# A nanobody against a yippee-like protein, change by change

## The starting design

The starting design is a 123-residue nanobody modelled against a yippee-like protein from flowering plants (Mesangiospermae).

Target sequence: MGRIFLVELDGRVYKCKFCGSHLALADDLVSKSFHCRRGKAYLFNIVVNIIVGAQEERMMLSGMHTVADIFCCCCGQIVGWKYEAAHDKSQKYKEGKFVLERGRIVDGAESEFYLDTRPSMSDNEDA

Starting binder sequence: EVQLVESGGGVVQPGGSLRLSCAASGFTIRDYFMYWYRQAAGIERELIASITIYGNTAYVDSVKGRFTISRDNSENTMYLQMNSLRAEDTGLYYCAALSPLSRRRPDPDYAYWGQGTLVTVSS

Predicted complex (target, then binder):
């Protein structure tokens, strides 16, 4: 059985909707104002636990970009795309950044770091 | 020509087991993410299990612990072992294959699909 080591993020995270793998910190969110054919999308500085696919030129409302789809490395579901290049100078701020599709992620408010502590054995009776 | 052919579906009682097969031709499954989807009547097709090129597996909560996805690269075949079947598992089961490195196609799923095999769980 092969194993991979996933990055575990500390803080408020966005997770893959299918498998729950950590994808991005809320602190790395740049914008919630992106869209694609499948719905709303969020721009992030950094996304982890992904495989970057083949590059493709894509005409977007903001102009021509070179992008690559990105996939959750744990379950293989497409989760968004990476901007490899923006052809218009006004769009260059996107280069190297990642988009996660809102329909492919969940807000991990309950993914705060915590220890798995059983209730104390001395106080776990019906009080 | 690329083909995925599912087999192994049938009628089974609750609590029973089935093993589905997805035989691939025209490509080598080793280089592909492989998936099982399920479609019940009146419901959109849902992803239930996946296996990556690295061998990582993932499952939707409703099948965890009961279903096991696997692949045999020497037979170019993926499997779904389904145990402890329930009436809710009734549906048409599809396999799908996706290379993360293949060229972009206009298909929004970027996958090759089989035609499906029917599983009916009834008492």
């Amino acid at each position: 059985m092969g194993r991979i080591f996933l990055v575990e993020l500390d803080g408020r995270v966005y997770k893959c909707k299918f498998c729950g793998s950590h994808l991005a910190l809320a602190d790395d969110l740049v914008s919630k104002s992106f869209h694609c054919r499948r719905g709303k999308a969020y721009l992030f500085n950094i996304v982890v636990n992904i495989i970057v696919g083949a590059q493709e030129e894509r005409m977007m409302l903001s102009g021509m970009h070179t992008v690559a789809d990105i996939f959750c490395c744990c379950c293989g579901q497409i989760v968004g795309w990476k901007y490899e290049a923006a052809h218009d100078k006004s769009q260059k701020y996107k280069e190297g950044k990642f988009v996660l599709e809102r329909g492919r992620i969940v807000d991990g408010a309950e993914s705060e770091f915590y220890l798995d502590t059983r209730p104390s054995m001395s106080d776990n009776e019906d009080a | 020509e690329v083909q995925l052919v599912e087999s192994g579906g049938g009628v089974v009682q609750p609590g029973g087991s089935l093993r589905l097969s997805c035989a691939a031709s025209g490509f080598t499954i080793r280089d592909y993410f492989m998936y099982w989807y399920r479609q019940a009547a009146g419901i959109e097709r849902e992803l239930i299990a996946s296996i990556t090129i690295y061998g990582n597996t993932a499952y939707v909560d409703s099948v965890k612990g009961r279903f096991t996805i696997s692949r045999d690269n020497s037979e170019n075949t993926m499997y779904l072992q389904m145990n402890s079947l329930r009436a809710e598992d009734t549906g048409l089961y599809y396999c799908a294959a996706l290379s993360p490195l293949s060229r972009r196609r206009p298909d929004p799923d970027y996958a090759y699909w089989g035609q499906g095999t029917l599983v009916t769980v009834s008492s």

All structures and binding effects here come from computation, not measurement. Numbering runs sequentially along each chain and follows no antibody scheme.

The binder's CDR1 sets Phe33 against target Ile51, Phe71 and Gly76. Binder Tyr35 and Ser50 hydrogen-bond to the backbone of a cysteine-rich target loop, at Gly76 and Cys75 respectively. In CDR3, Leu98 and Pro100 rest on target Phe71, while Arg104 forms a salt bridge with target Asp69. Each variant is built on the baseline, the best design so far, and compared with it.

## F33Y

F33Y weakens predicted binding. Binder Phe33 lies against target Ile51, Phe71 and Gly76, whereas the tyrosine variant has no reliable placement. The added hydroxyl may be too bulky or polar for this largely nonpolar patch, and the baseline keeps phenylalanine.

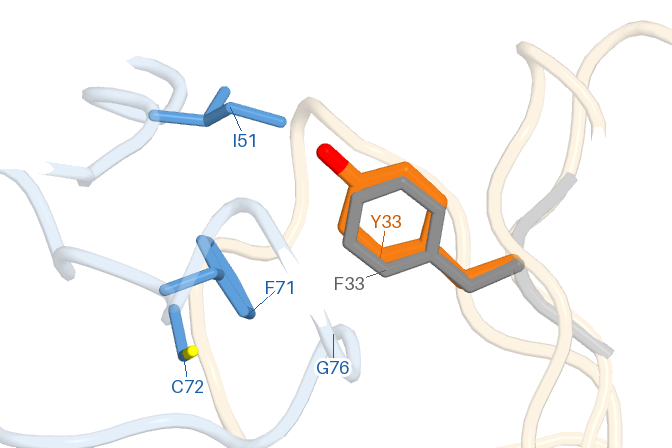
F33Y laid onto the earlier pose, with the old side chain gray, the new one orange, and target Ile51, Phe71 and Gly76 blue. Dashes in these pictures mark polar contacts in a single prediction; the text follows the consensus of the predictions, so the two can differ.

## P106S

Once P106S is introduced, the modelled interaction strengthens greatly. In CDR3, Pro106 has no lasting contact, and serine only grazes target Glu56. Elsewhere, binder Leu101 gains contact with target Ile51. Serine's own contact hardly explains the gain, so removing proline's backbone constraint may let the loop settle differently. This variant becomes the baseline.

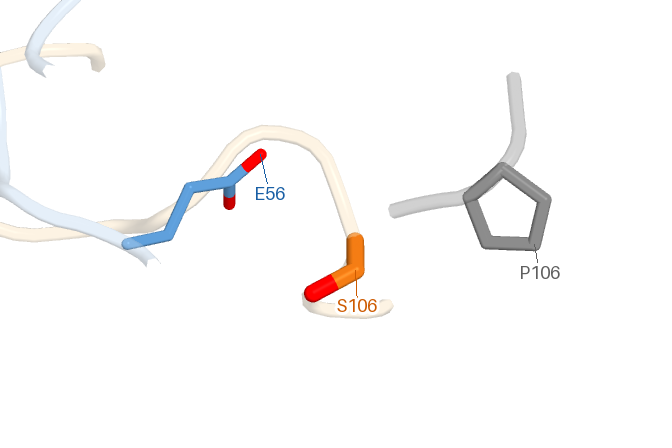
P106S beside target Glu56, with the old binder laid onto the new pose.

## Y54A+R103P

The computed effect of Y54A+R103P on binding is roughly neutral. In CDR2, alanine gives up tyrosine's packing against target Ile51. In CDR3, Pro103 rests on target Glu56, where arginine only brushed target Ala54. A loss and a gain may be cancelling, and the baseline stands.

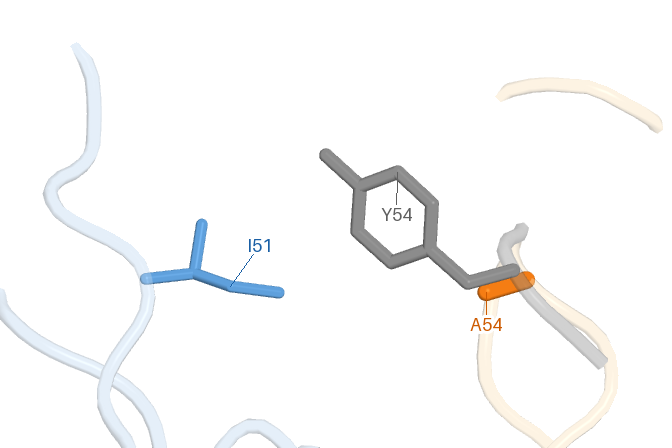
Y54A beside target Ile51.

## L101S+R103P

Following L101S+R103P, predicted affinity decreases. Binder Pro103 meets target Ala54 and Glu56, but Ser101 loses leucine's hold on target Ile51. Binder Arg105 also loses a backbone hydrogen bond to target Glu56. These losses may outweigh the new packing, and neither change is kept.

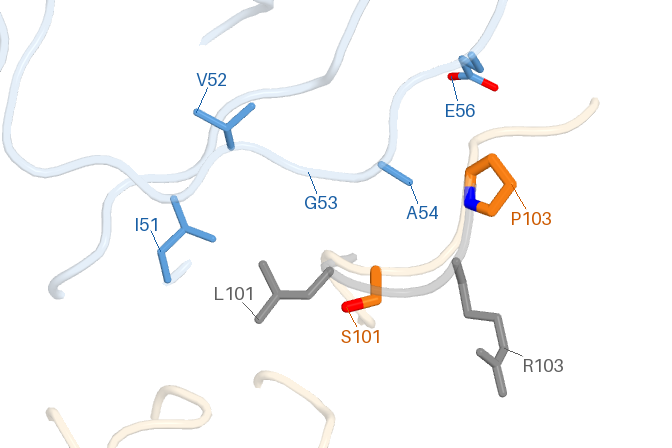
L101S+R103P near target Ile51, Ala54 and Glu56.

## Y54A+L101S

When Y54A+L101S is applied, binding is expected to weaken. Binder Tyr54 and Leu101 both cover target Ile51, and neither smaller replacement does. Less hydrophobic burial is a plausible cause. The baseline is unchanged.

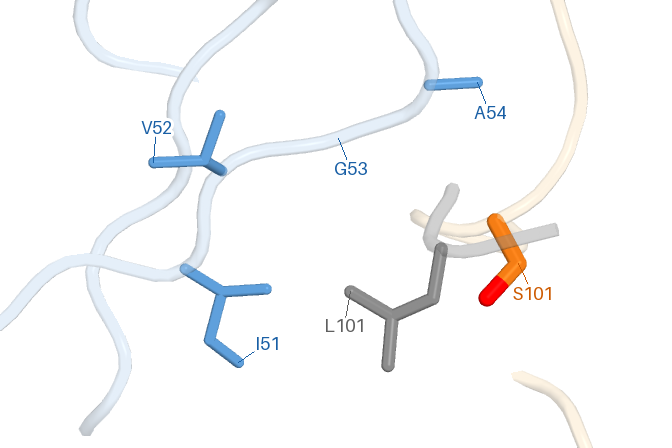
L101S beside target Ile51 through Ala54.

## Y54A+S102A

The predicted affinity of Y54A+S102A comes out far behind the baseline, and the pair is dropped. Binder Tyr54 contacts target Ile51, Ser102 has no regular partner, and the variant cannot be placed dependably. Since Y54A is tolerated alongside R103P, Ser102 may help shape CDR3, although no variant isolates it.

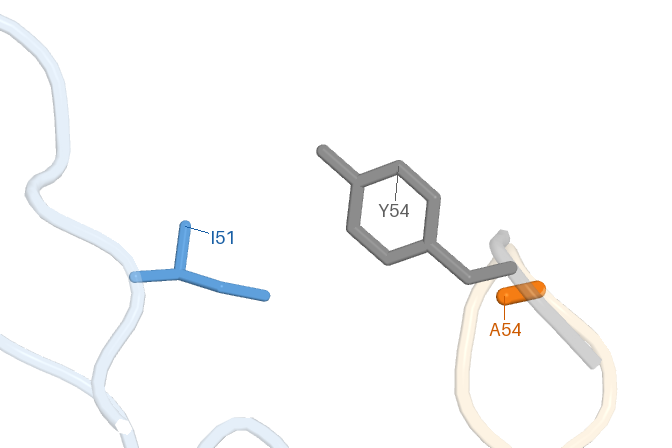
Y54A next to target Ile51.

## L101S

L101S alone sharply weakens predicted binding. The binder trades leucine's packing against target Ile51 for a glancing contact with target Ala54, and its Arg104 stops leaning on target Glu56. A small polar residue probably cannot replace leucine's hydrophobic bulk, so Leu101 stays.

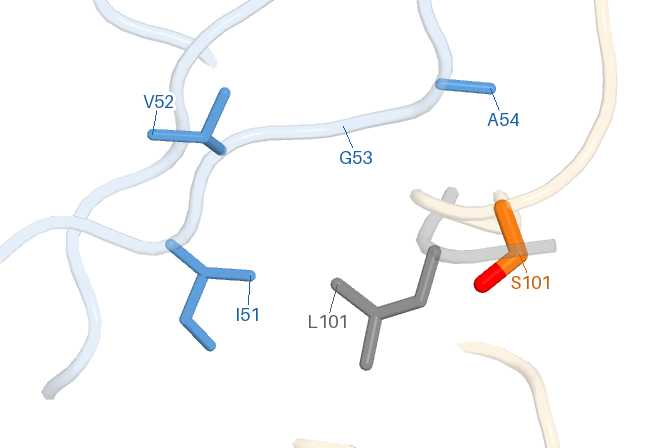
L101S near target Ile51, Val52, Gly53 and Ala54.

## L98I+L101S

Once L98I+L101S is introduced, the modelled interaction weakens greatly. Binder residue 98 contacts target Phe71 as either isomer, while Ser101 again lets go of target Ile51. L101S alone produces a large loss too, so this says little about isoleucine. Both leucines remain.

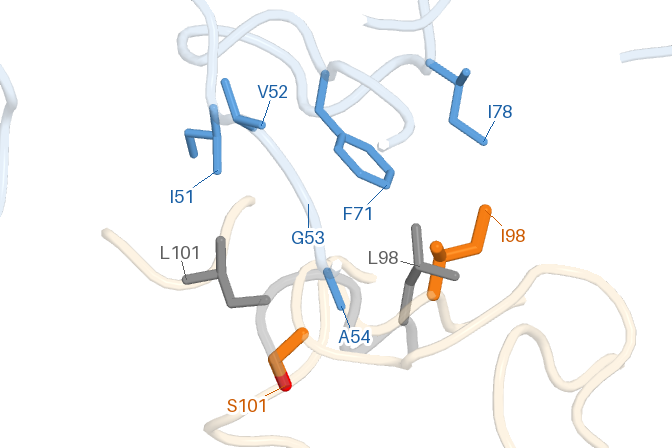
L98I+L101S with target Ile51, Ala54, Phe71 and Ile78.

## R30S+Y54S

The computed effect of R30S+Y54S is strongly negative. In the baseline, binder Arg30 has no persistent target contact, and Tyr54 lies against target Ile51. The variant yields no trustworthy arrangement, so the contacts cannot divide the blame. Neither change carries forward.

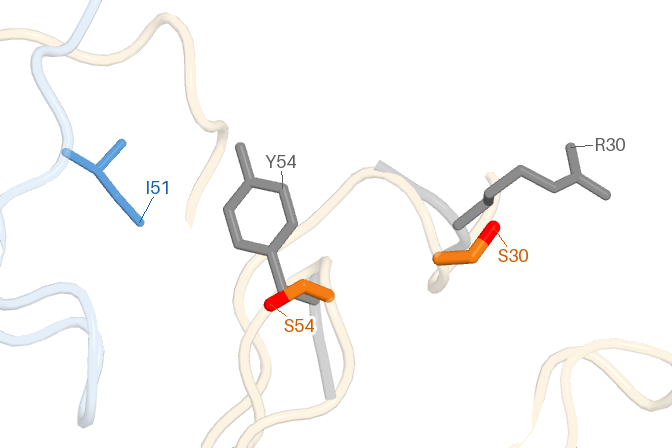
R30S+Y54S laid onto the earlier pose, with target Ile51.

## R103P+A111E

Following R103P+A111E, predicted affinity increases, giving a new baseline. Binder Pro103 sits against target Ala54 and Glu56, replacing arginine's faint contact. Binder Arg104 gains a backbone hydrogen bond to target Glu56, although Leu101 leaves target Ile51.

Binder residue 111 has no stable contact before or after. Proline may steady the loop, and a less positive CDR3 may better suit the target's nearby arginines, but the two changes cannot be credited separately.

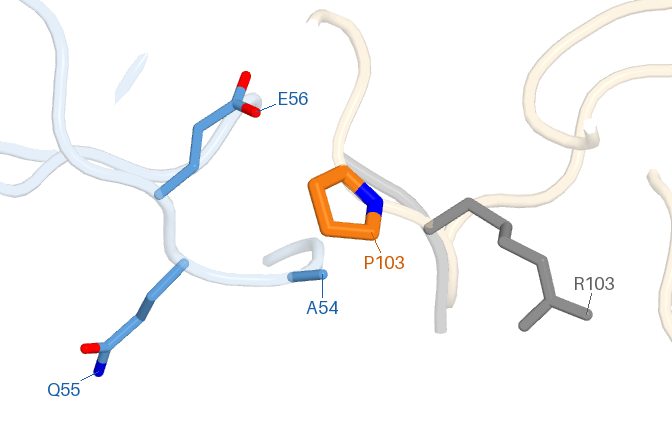
R103P beside target Ala54, Gln55 and Glu56, with the old binder laid onto the new pose.

## P103R+R104G

When P103R+R104G is applied, binding is expected to weaken. Binder Arg103 merely skims the surface that proline covered, and Gly104 loses the salt bridge to target Asp69 and the backbone hydrogen bond to target Glu56. Binder Arg105 takes over the salt bridge, perhaps cushioning the loss. The baseline holds.

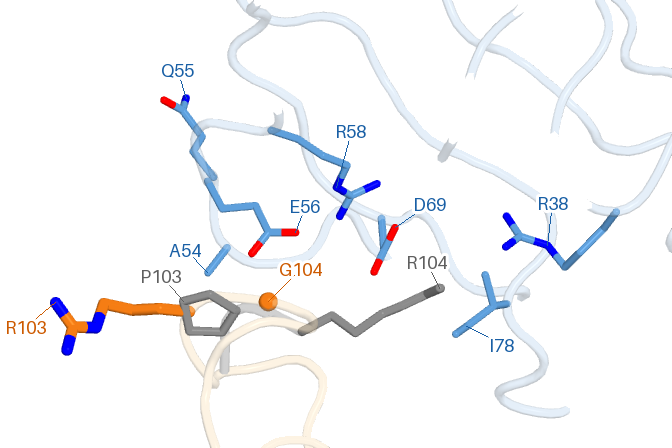
P103R+R104G near target Ala54, Glu56, Arg58 and Asp69.

## L98F+S106I

The predicted affinity of L98F+S106I comes out far behind. Binder Phe98 meets target Phe71, as leucine does. In the current baseline, however, Ser106 hydrogen-bonds to target Glu56 through both backbone and side chain, and isoleucine scarcely reaches it. Those lost bonds are a likely cause, though the larger ring at position 98 may contribute. Both changes are discarded.

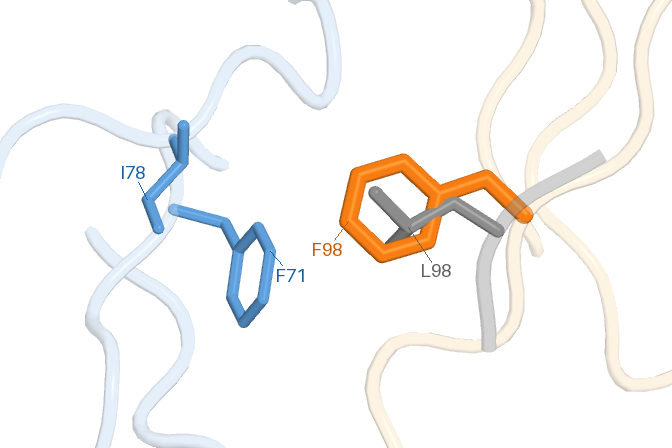
L98F beside target Phe71 and Ile78.

## Y54A+N56S

Y54A+N56S strengthens predicted binding and becomes the baseline. Binder Ala54 gives up tyrosine's packing against target Met1, Ile4 and Ile51. Binder Ser56 keeps asparagine's contact with target Cys74 and adds a hydrogen bond to its backbone. Smaller side chains may let CDR2 fit this target loop better, though neither change is tested alone.

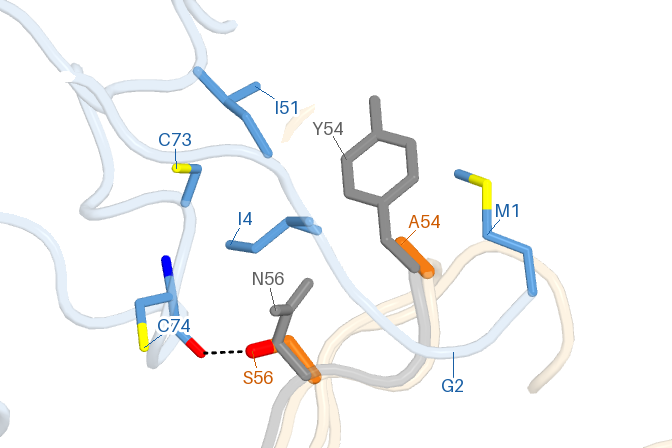
Y54A+N56S with target Met1, Ile4, Ile51 and Cys74.

## P103R+R104G, revisited

Once P103R+R104G is introduced into this baseline, the modelled interaction weakens greatly. It removes the proline lying on target Ala54 and Glu56, and the arginine bonded to target Glu56, Asp69 and Ala127. No dependable binding geometry emerges, and the pair is rejected. The larger penalty suggests that its cost depends on the surrounding sequence.

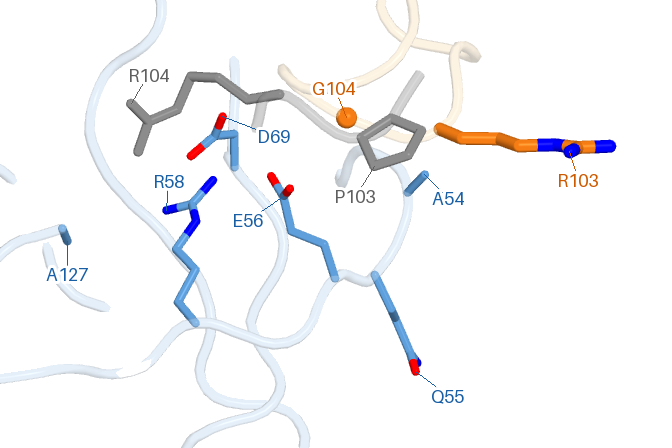
P103R+R104G near target Ala54, Glu56, Asp69 and Ala127.

## T52Q

The computed effect of T52Q is strongly negative. Binder Thr52 nestles against target Cys75, while the glutamine variant cannot be positioned with any certainty. A longer, more flexible side chain may not fit so close to the target loop. Threonine stays.

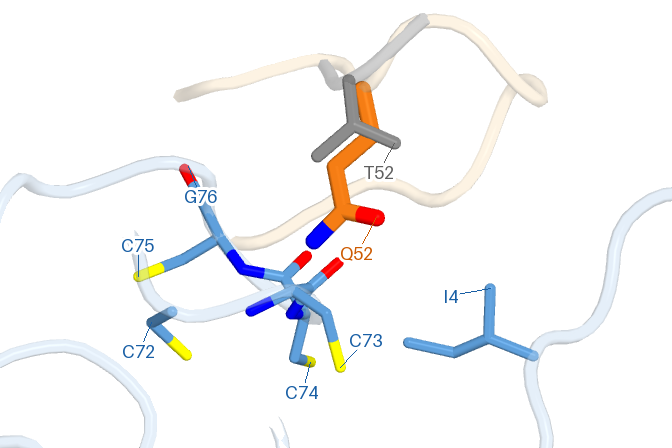
T52Q laid onto the earlier pose, with target Ile4 and Cys72 through Gly76.

## R104L

Following R104L, predicted affinity decreases steeply. Binder Arg104 pairs with target Asp69 and hydrogen-bonds to target Glu56 and Ala127, whereas the leucine variant finds no convincing placement. Leucine has no charge or side-chain donors, so arginine's polar bonds probably outweigh any repulsion from target Arg38 and Arg58. Arginine is retained.

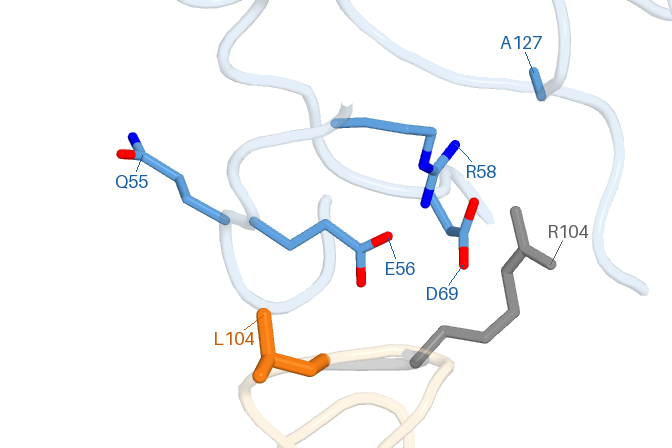
R104L near target Glu56, Arg58, Asp69 and Ala127.

## What this target wants from a binder

The best design overall carries Y54A+N56S+R103P+P106S+A111E. It is predicted to bind far better than the start, with a confidently modelled interface.

Final binder sequence: EVQLVESGGGVVQPGGSLRLSCAASGFTIRDYFMYWYRQAAGIERELIASITIAGSTAYVDSVKGRFTISRDNSENTMYLQMNSLRAEDTGLYYCAALSPLSPRRSDPDYEYWGQGTLVTVSS

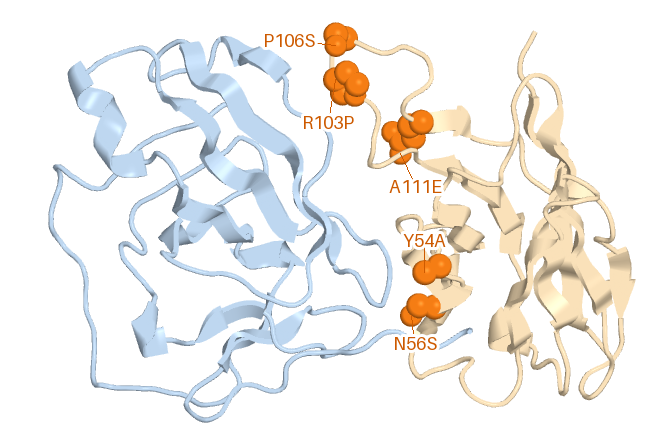
The final complex, with the target pale blue, the binder pale orange, and side chains that differ from the start as orange spheres.

The predictions favor nonpolar cover over target Ile51 and Phe71. Binder Phe33 reaches both, and Leu98, Pro100 and Tyr110 join it on Phe71. Along the target's cysteine-rich loop, they favor backbone hydrogen bonds from binder Tyr35, Ser50 and Ser56, with compact Thr52 alongside. Alanine at binder position 54 is favored together with Ser56, but shrinking that position fares unevenly in other pairings.

In CDR3, the favored arrangement has Pro103 against target Ala54 and Glu56, Arg104 paired with target Asp69, Arg105 paired with target Asp126, and small, polar Ser106 bonded to target Glu56. Binder Glu111 arrives with Pro103 and has no demonstrated role of its own. Leucine is preferred to serine at binder position 101 in every comparison, although its contact with target Ile51 is absent from the final model.

The predictions argue against tyrosine at binder position 33, glutamine at 52 and removing the positive side chain at 104. They also call for caution with loop residues that make little contact, since replacing one such residue, binder Pro106, brings the largest predicted gain.